User: The target is a rubrerythrin diiron-binding domain-containing protein from a Deltaproteobacteria bacterium.

Target sequence: MKVGQAIEAAIGYETRVRDLYLEASRKATDDTGRRVLELLAEEEQGHLDFLEDLRKRWTDSAPPEQGVLPPAPKSHLPSAERVRKSVERLKELEVGKPAAERRGEIEILKRVLQAELETSSFYKKTVEQLDEDGRRLFEPFIDIEDGHVAIVQAQLDSLTGLGYWFDVQEFDLEAG

Starting nanobody, numbered sequentially along the chain: EVQLVESGGGLVQAGGSLRLSCVASGITYFLVIMAWYRQPPGNERDWVATIKVFSTEYADSVKGRFTVSRDNAKNTLYLQMNSLEPEDTATYYCWDFMKDIWGQGTLVTVSS

In silico complex, binder last:
Amino acid sequence: MKVGQAIEAAIGYETRVRDLYLEASRKATDDTGRRVLELLAEEEQGHLDFLEDLRKRWTDSAPPEQGVLPPAPKSHLPSAERVRKSVERLKELEVGKPAAERRGEIEILKRVLQAELETSSFYKKTVEQLDEDGRRLFEPFIDIEDGHVAIVQAQLDSLTGLGYWFDVQEFDLEAG
Amino acid sequence: EVQLVESGGGLVQAGGSLRLSCVASGITYFLVIMAWYRQPPGNERDWVATIKVFSTEYADSVKGRFTVSRDNAKNTLYLQMNSLEPEDTATYYCWDFMKDIWGQGTLVTVSS
């Protein structure tokens, strides 16, 4: 796989996931859950901005020097490990079960989760296939996408009565 | 189209072990959120275990004896059942939460 091909594919995956997050946010009936989905969509747009800028700069026959490339995206959302630990601490809290009318929200979140897992798998395979310079471009996405997967799983748990919607601000505890 | 096919059921003596398999056919990216249920003879389906992206959960009656796992390279969900009891006798079904589909079931009979 060439880096230019990987950039094009990544744009496709990130576009699909961003669009699904936007659709999910419009269907969300809980304000906290809607805001989380909006933040996820904003992060995917940031990924797209980076990838589109990279596409303009990258030529496989004459790739730009590393010092000229834009900085890798950073996530402002919690890591998969942080989400898992937060869910474990909250298992002892009783949460309400979702009403049957939340089926549309559940179905769109299932589509989001599937798309995020496909995106995560793409990045993991891509990093394995590229040389060192190419791997450095995509490796930062792996932990970010795992974090997104964990967040979407937690939102599905909340809607199916297995968890709760969590406020992203609860994950700023390390900043305090 | 995805279909789920359970296998590995059979007759086993109390205290024995059995491993059930559930193979997903068709195009499946990941087996993501999957569950095992069981239906004892003459009773309704009871939840047994669920596997999620980062966690597993078990019914109290099987906790410590059963282990759910998945192998996405083979599109297969597993249920390892140890220390089997006659009360574990049931038809076991796998369920794909993401696609809301069930397998046909595999019969497990635990004799005294």
């Amino acid at each position: 796989m060439k880096v230019g091909q990987a950039i094009e594919a990544a744009i496709g995956y990130e576009t699909r996931v961003r669009d699904l997050y936007l659709e999910a946010s419009r269907k969300a009936t809980d304000d906290t859950g809607r805001r989380v989905l909006e933040l996820l969509a904003e992060e995917e747009q940031g990924h797209l901005d980076f990838l589109e800028d990279l596409r303009k700069r990258w030529t496989d026959s004459a790739p730009p020097e590393q010092g000229v490339l834009p900085p890798a995206p950073k996530s402002h959302l919690p890591s998969a490990e942080r989400v898992r630990k937060s869910v474990e601490r909250l298992k002892e809290l009783e949460v309400g079960k979702p009403a049957a009318e939340r089926r549309g929200e559940i179905e769109i979140l299932k589509r989001v989760l599937q798309a995020e897992l496909e995106t995560s798998s793409f990045y993991k395979k891509t990093v394995e296939q590229l040389d060192e310079d190419g791997r450095r471009l995509f490796e930062p996405f792996i932990d970010i996408e795992d974090g997104h997967v964990a967040i979407v799983q937690a939102q599905l748990d909340s809607l199916t009565g297995l968890g709760y919607w969590f406020d992203v601000q609860e994950f700023d505890l390390e900043a305090g | 189209e995805v279909q789920l096919v359970e296998s590995g059921g059979g007759l086993v003596q109390a205290g024995g072990s059995l491993r059930l398999s559930c193979v997903a056919s068709g195009i499946t990216y990941f087996l993501v959120i999957m569950a095992w249920y069981r239906q004892p003879p003459g009773n309704e389906r009871d939840w047994v275990a669920t596997i999620k992206v980062f966690s597993t959960e078990y019914a109290d009656s099987v906790k410590g004896r059963f282990t759910v796992s998945r192998d996405n390279a083979k599109n297969t969900l597993y249920l390892q059942m140890n220390s089997l009891e006659p009360e574990d006798t049931a038809t076991y079904y796998c369920w794909d939460f993401m696609k809301d589909i069930w397998g046909q079931g595999t019969l497990v009979t635990v004799s005294s």

Advisor: All structures and binding outcomes here are computed predictions, with no experiments behind them.

User: Is there any binding benefit from F30D in the binder's CDR1?

Advisor: Yes, a predicted benefit, and this candidate becomes the incumbent, the best design so far. F30 lies against target L117 and S121, whereas D30 has no steady partner. The pose shifts, bringing binder I33 against target L113 and binder K52 near the like-charged target K91. These contacts do not clearly explain the gain.

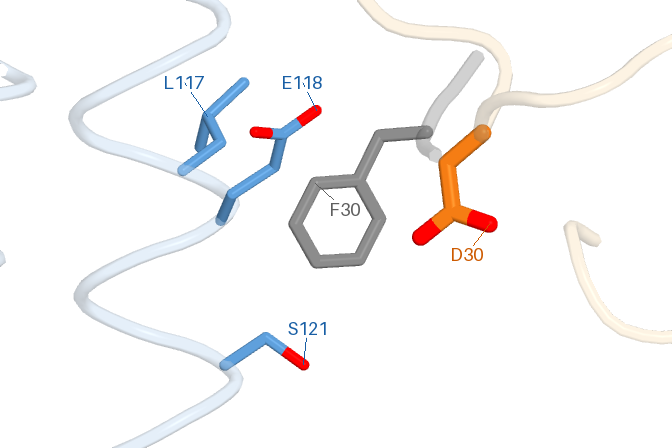
F30D is shown with the old side chain in gray, the new one in orange, and target L117, E118 and S121 in blue. Throughout, dashed lines are the polar contacts of just the one model drawn; the text counts only contacts that most of the models share.

User: Following F97E and M98S in CDR3, how does the binder compare with the incumbent?

Advisor: It is predicted to bind far worse. In the incumbent, F97 makes a backbone hydrogen bond to target K110 and rests against K110, L156 and T160, while binder M98 touches target K110 and L113. The candidate cannot be placed reliably. Small or charged polar groups probably cover this surface poorly, though neither swap is isolated.

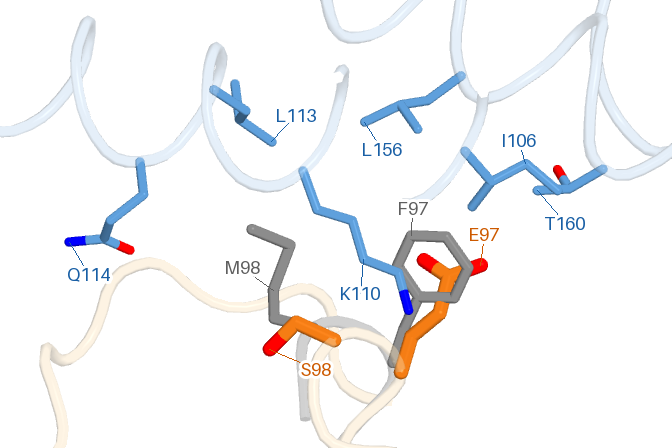
F97E and M98S are overlaid on the earlier pose, near target K110, L113, L156 and T160.

User: Is the effect of F97R on affinity positive, negative, or null?

Advisor: Strongly negative, as predicted. No dependable binding arrangement emerges. Arginine would replace the ring lying against target K110, L156 and T160 with a flexible, positive side chain, plausibly losing packing while repelling the lysine.

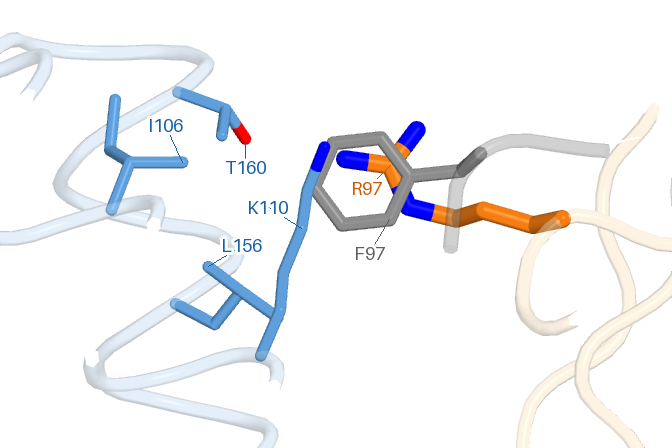
F97R appears beside target I106, K110, L156 and T160.

User: Does F54L in CDR2 bring any binding benefit?

Advisor: None. It is a predicted liability. F54 spans target A80, D146, V149 and A150, but L54 reaches only A150 in a shifted pose. Being hydrophobic is apparently not enough here, and shape seems to matter too.

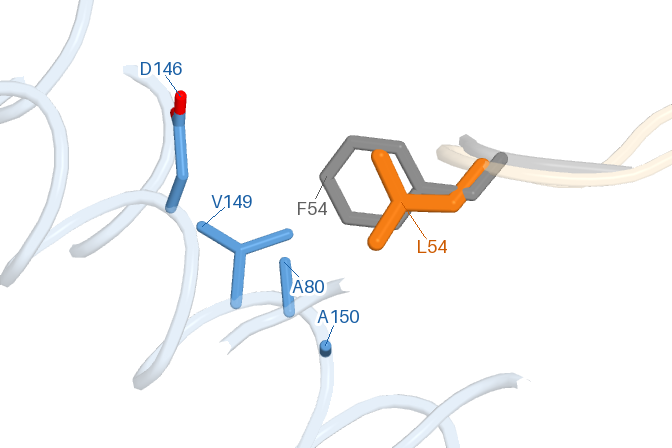
F54L is drawn with target A80, D146, V149 and A150.

User: With Y29Q in CDR1, plus K52N and V53F in CDR2, how does the candidate compare?

Advisor: Its modelled binding is far worse. In the incumbent, Y29 grazes target Q114, K52 lies along target Q153 and forms a salt bridge with D157, and V53 nestles against target L113 and V149. Asparagine cannot keep that bridge, and phenylalanine may crowd the valine's space. With no reliable pose for the candidate, these remain possibilities.

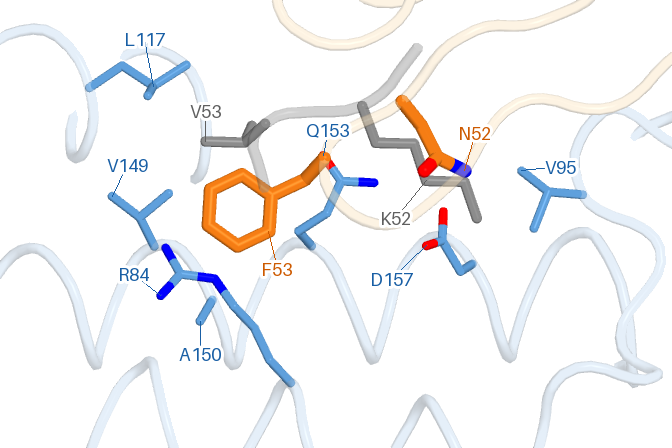
V53F and K52N are shown among target L117, V149, Q153 and D157.

User: What is the effect on affinity of Y29K and I33P in CDR1, together with F54Y?

Advisor: Negative by a wide predicted margin. The candidate finds no convincing placement. Binder I33 normally touches target L113 and Q153, and proline could distort its backbone. Tyrosine at 54 adds a hydroxyl where the ring meets target A80, D146, V149 and A150. No individual swap can be blamed.

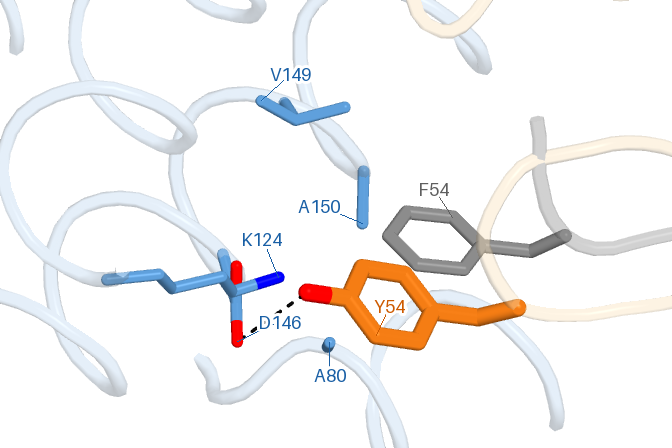
F54Y is pictured with target A80, K124, D146, V149 and A150.

User: Any binding benefit from E57V in CDR2?

Advisor: No predicted benefit and no real harm, so the incumbent still carries only F30D. E57 forms a salt bridge with target K91, while V57 has no lasting contact. As the pose shifts, binder K52 moves away from the like charge of K91 but also stops packing against target D157. The losses and the relief may cancel.

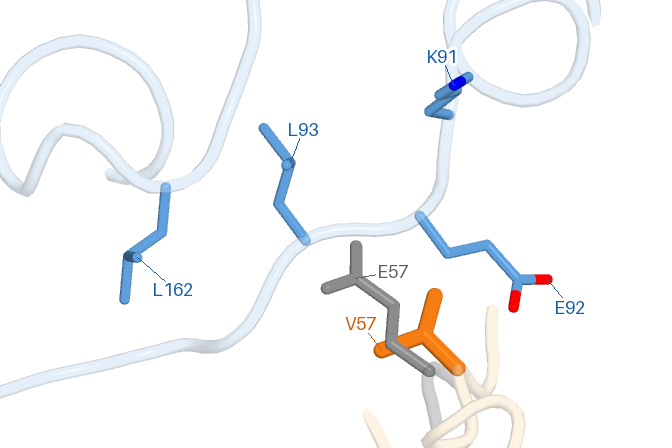
E57V appears near target K91, E92, L93 and L162.

User: Following F54Y and M98L, how does binding compare with the incumbent's?

Advisor: It is expected to be far weaker. The swaps alter both F54's contact around target V149 and A150 and M98's contact with target K110 and L113, and no trustworthy pose results. The added hydroxyl may fit badly, or branched leucine may fail to follow flexible methionine's path.

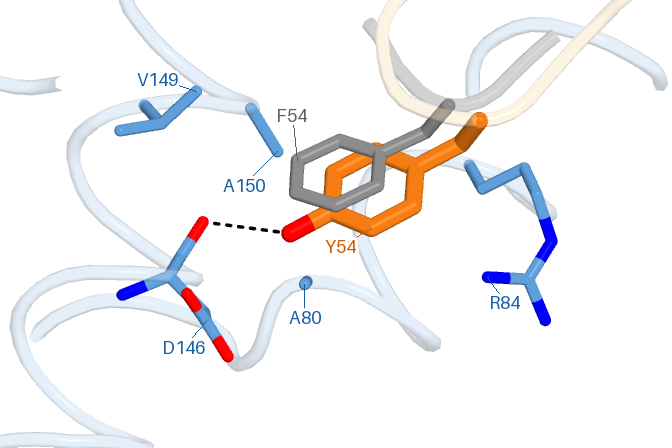
F54Y is shown beside target A80, R84, D146, V149 and A150.

User: Are F54N, E57L and M98E together positive, negative, or null for affinity?

Advisor: Sharply negative in the prediction. The binder has no well-defined position on the target. Polar groups replace the hydrophobic side chains facing target A150 and L113, and leucine cannot form the salt bridge with target K91. Since E57V gives up that bridge harmlessly, the swaps at 54 and 98 are the likelier causes.

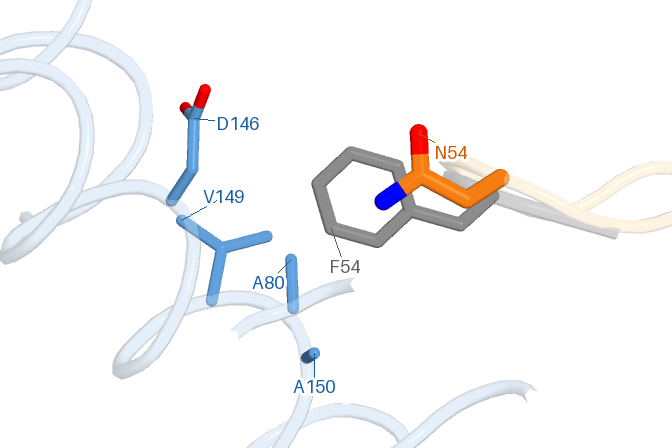
F54N is laid onto the earlier pose, with target A80, D146, V149 and A150.

User: Is there a binding benefit from F54I, E57W and M98Q?

Advisor: None. The set is a large predicted liability. It reshapes the side chain facing target V149 and A150, puts a bulky ring in place of target K91's salt bridge partner, and makes the group beside target L113 more polar. No credible pose is available to show which matters.

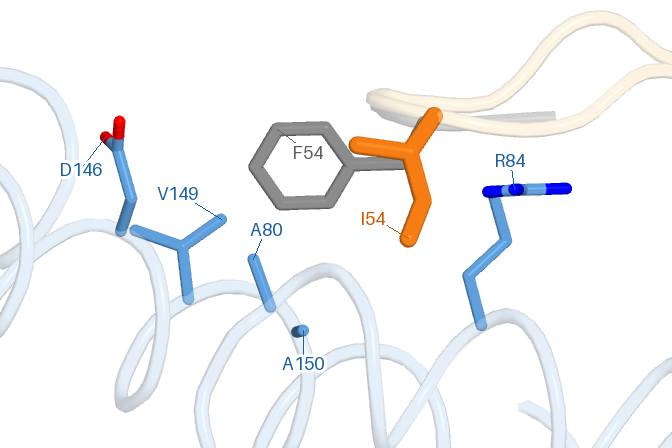
F54I is superimposed on the earlier pose, near target A80, R84, V149 and A150.

User: After F97L, how does the binder compare with the incumbent?

Advisor: It is predicted to bind worse. L97 keeps the backbone hydrogen bond to target K110 but loses the ring's packing against K110, L156 and T160. Binder V53 gains contact with target L117, which apparently does not compensate. This suggests that the ring contributes something the backbone bond cannot supply.

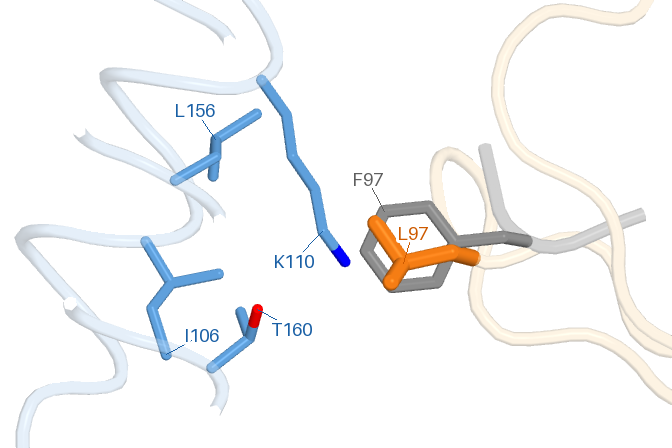
F97L is drawn with target I106, K110, L156 and T160.

User: Is the effect of F97Y positive, negative, or null?

Advisor: Negative, with a large drop in computed affinity. Y97 retains the backbone bond to target K110 and still touches K110 and T160, but no longer L156. Binder I33 and V53 also lose target L113. The hydroxyl may be hard to accommodate, disturbing packing beyond its own loop.

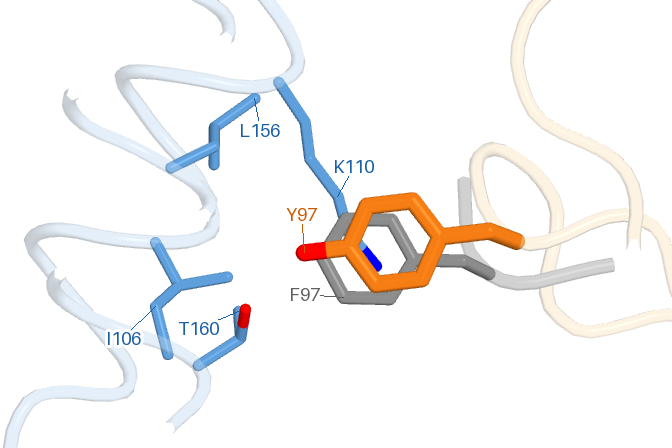
F97Y appears among target I106, K110, L156 and T160.

User: Any binding benefit from F54I with S55N in CDR2?

Advisor: Yes, a predicted benefit, and both swaps join F30D in the incumbent. The pose shifts, and I54 keeps target A150 while trading A80, D146 and V149 for R84 and Q153, with a backbone hydrogen bond to Q153. Where S55 has no stable contact, the longer N55 also hydrogen bonds to that glutamine. Binder I33 and V53 leave target L113, and V53 meets target L117.

Amides can both donate and accept hydrogen bonds, so asparagine suits Q153. The new bonds may explain the gain, but neither swap earns the credit alone.

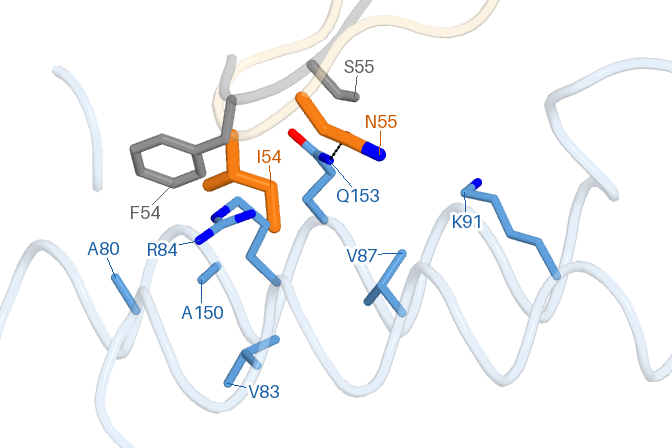
F54I and S55N are shown with target V83, R84, V87, A150 and Q153.

User: Following V32L in CDR1, with F97Y and D100E in CDR3, how does the candidate compare?

Advisor: Its predicted binding is far worse. In a shifted pose, L32 touches target L117 just as V32 does. Y97 keeps its backbone bond and packing with target K110 but loses L156, T160 and L162. D100 only brushes target F171, whereas E100 forms salt bridges with target R103 and K110, close to the like-charged E107. F97Y is the main suspect, given its result alone.

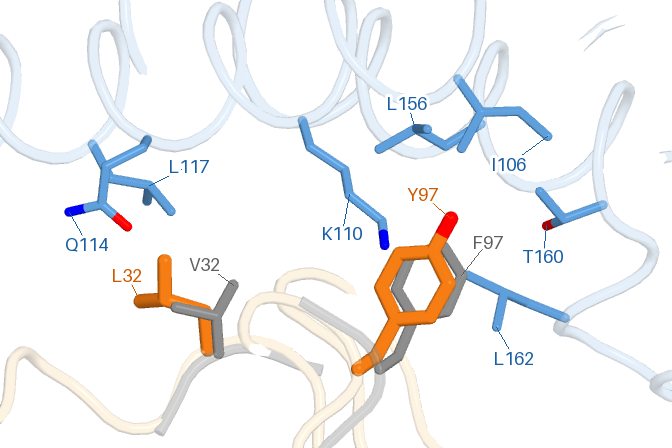
F97Y and V32L are pictured with target K110, L117, L156, T160 and L162.

User: Is K52I positive, negative, or null for affinity?

Advisor: Heavily negative, as modelled. K52 lies against target Q153, D157 and L162 and pairs its charge with D157. With isoleucine, no reliable pose remains. A shorter, branched, uncharged side chain probably lacks both the reach and the charge this site favors.

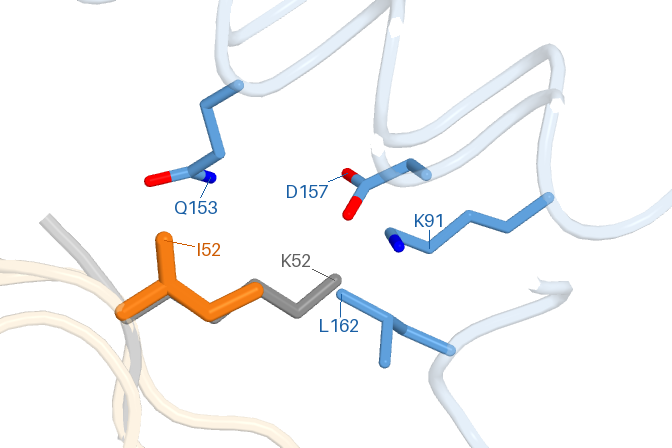
K52I is overlaid on the earlier pose, beside target K91, Q153, D157 and L162.

User: Do Y29R, T50M and E57V offer any binding benefit?

Advisor: Yes, a predicted benefit, and all are carried into the incumbent. Y29 has no steady contact, but in the shifted pose R29 lies along target Q114 and forms a salt bridge with E118, despite the nearby positive R16. Binder position 50, in CDR2, has no consistent target partner before or after. E57's packing and salt bridge with target K91 give way to a faint touch between V57 and target E92.

Arginine's long reach to an acidic partner is a plausible cause, especially as E57V alone is neutral in an earlier design. An indirect contribution from M50 remains possible.

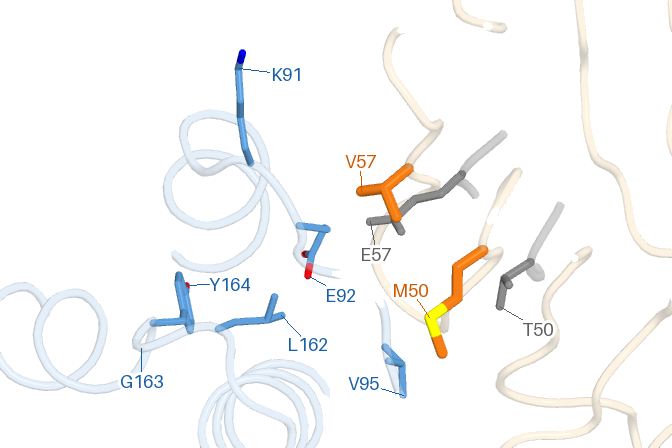
E57V and T50M are drawn near target K91, E92, V95, L162 and Y164.

User: Following V57I, how does the binder compare with the incumbent?

Advisor: It is predicted to bind comparably, so valine stays. V57 skims target E92, and I57 skims target L162 instead. The extra carbon seems to bury too little surface to matter.

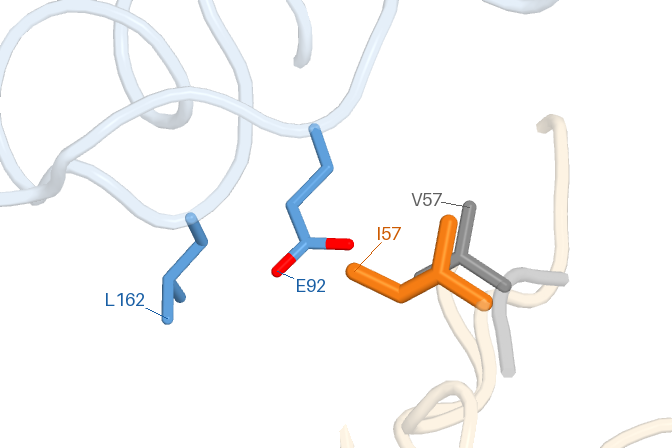
V57I appears with target E92 and L162.

User: Which design is best overall, and what does this target want from a binder?

Advisor: The best carries Y29R, F30D, T50M, F54I, S55N and E57V. It is predicted to bind far better than the starting nanobody, with a confidently modelled interface.

Its sequence is: EVQLVESGGGLVQAGGSLRLSCVASGITRDLVIMAWYRQPPGNERDWVAMIKVINTVYADSVKGRFTVSRDNAKNTLYLQMNSLEPEDTATYYCWDFMKDIWGQGTLVTVSS

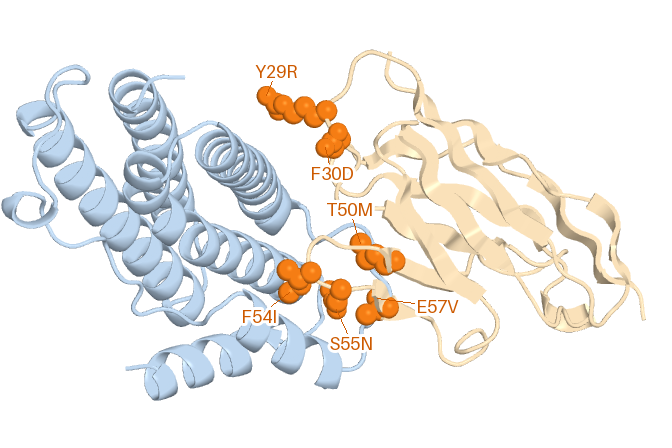
The whole final complex shows the target in pale blue and the binder in pale orange, with side chains that differ from the start as orange spheres.

In CDR3, the predictions favor phenylalanine at 97, against target K110, L156 and T160. Beside it, M98 covers target K110 and L113, and both binder residues make backbone hydrogen bonds to K110. Keeping methionine is prudent, although its replacements only appear alongside other swaps. Binder D100 adds a salt bridge with target K97.

In CDR2, they favor a long, positive lysine at 52 for target D157, followed by branched hydrophobic side chains and an amide. Binder V53 meets target L117 and V149, and I54 meets target V83, R84, V87 and A150. Both make backbone hydrogen bonds to target Q153, which binder N55 also bonds. I54 and N55 are supported only as a pair.

In CDR1, the favored design has arginine at 29 reaching target E118, aspartate in place of phenylalanine at 30, and valine at 32 against target L117. Binder position 57 looks tolerant, accepting glutamate, valine or isoleucine.

The predictions argue against leucine, tyrosine or arginine at binder position 97, isoleucine at 52, and F54L on its own. At the closely packed positions, even a conservative swap can cost predicted affinity.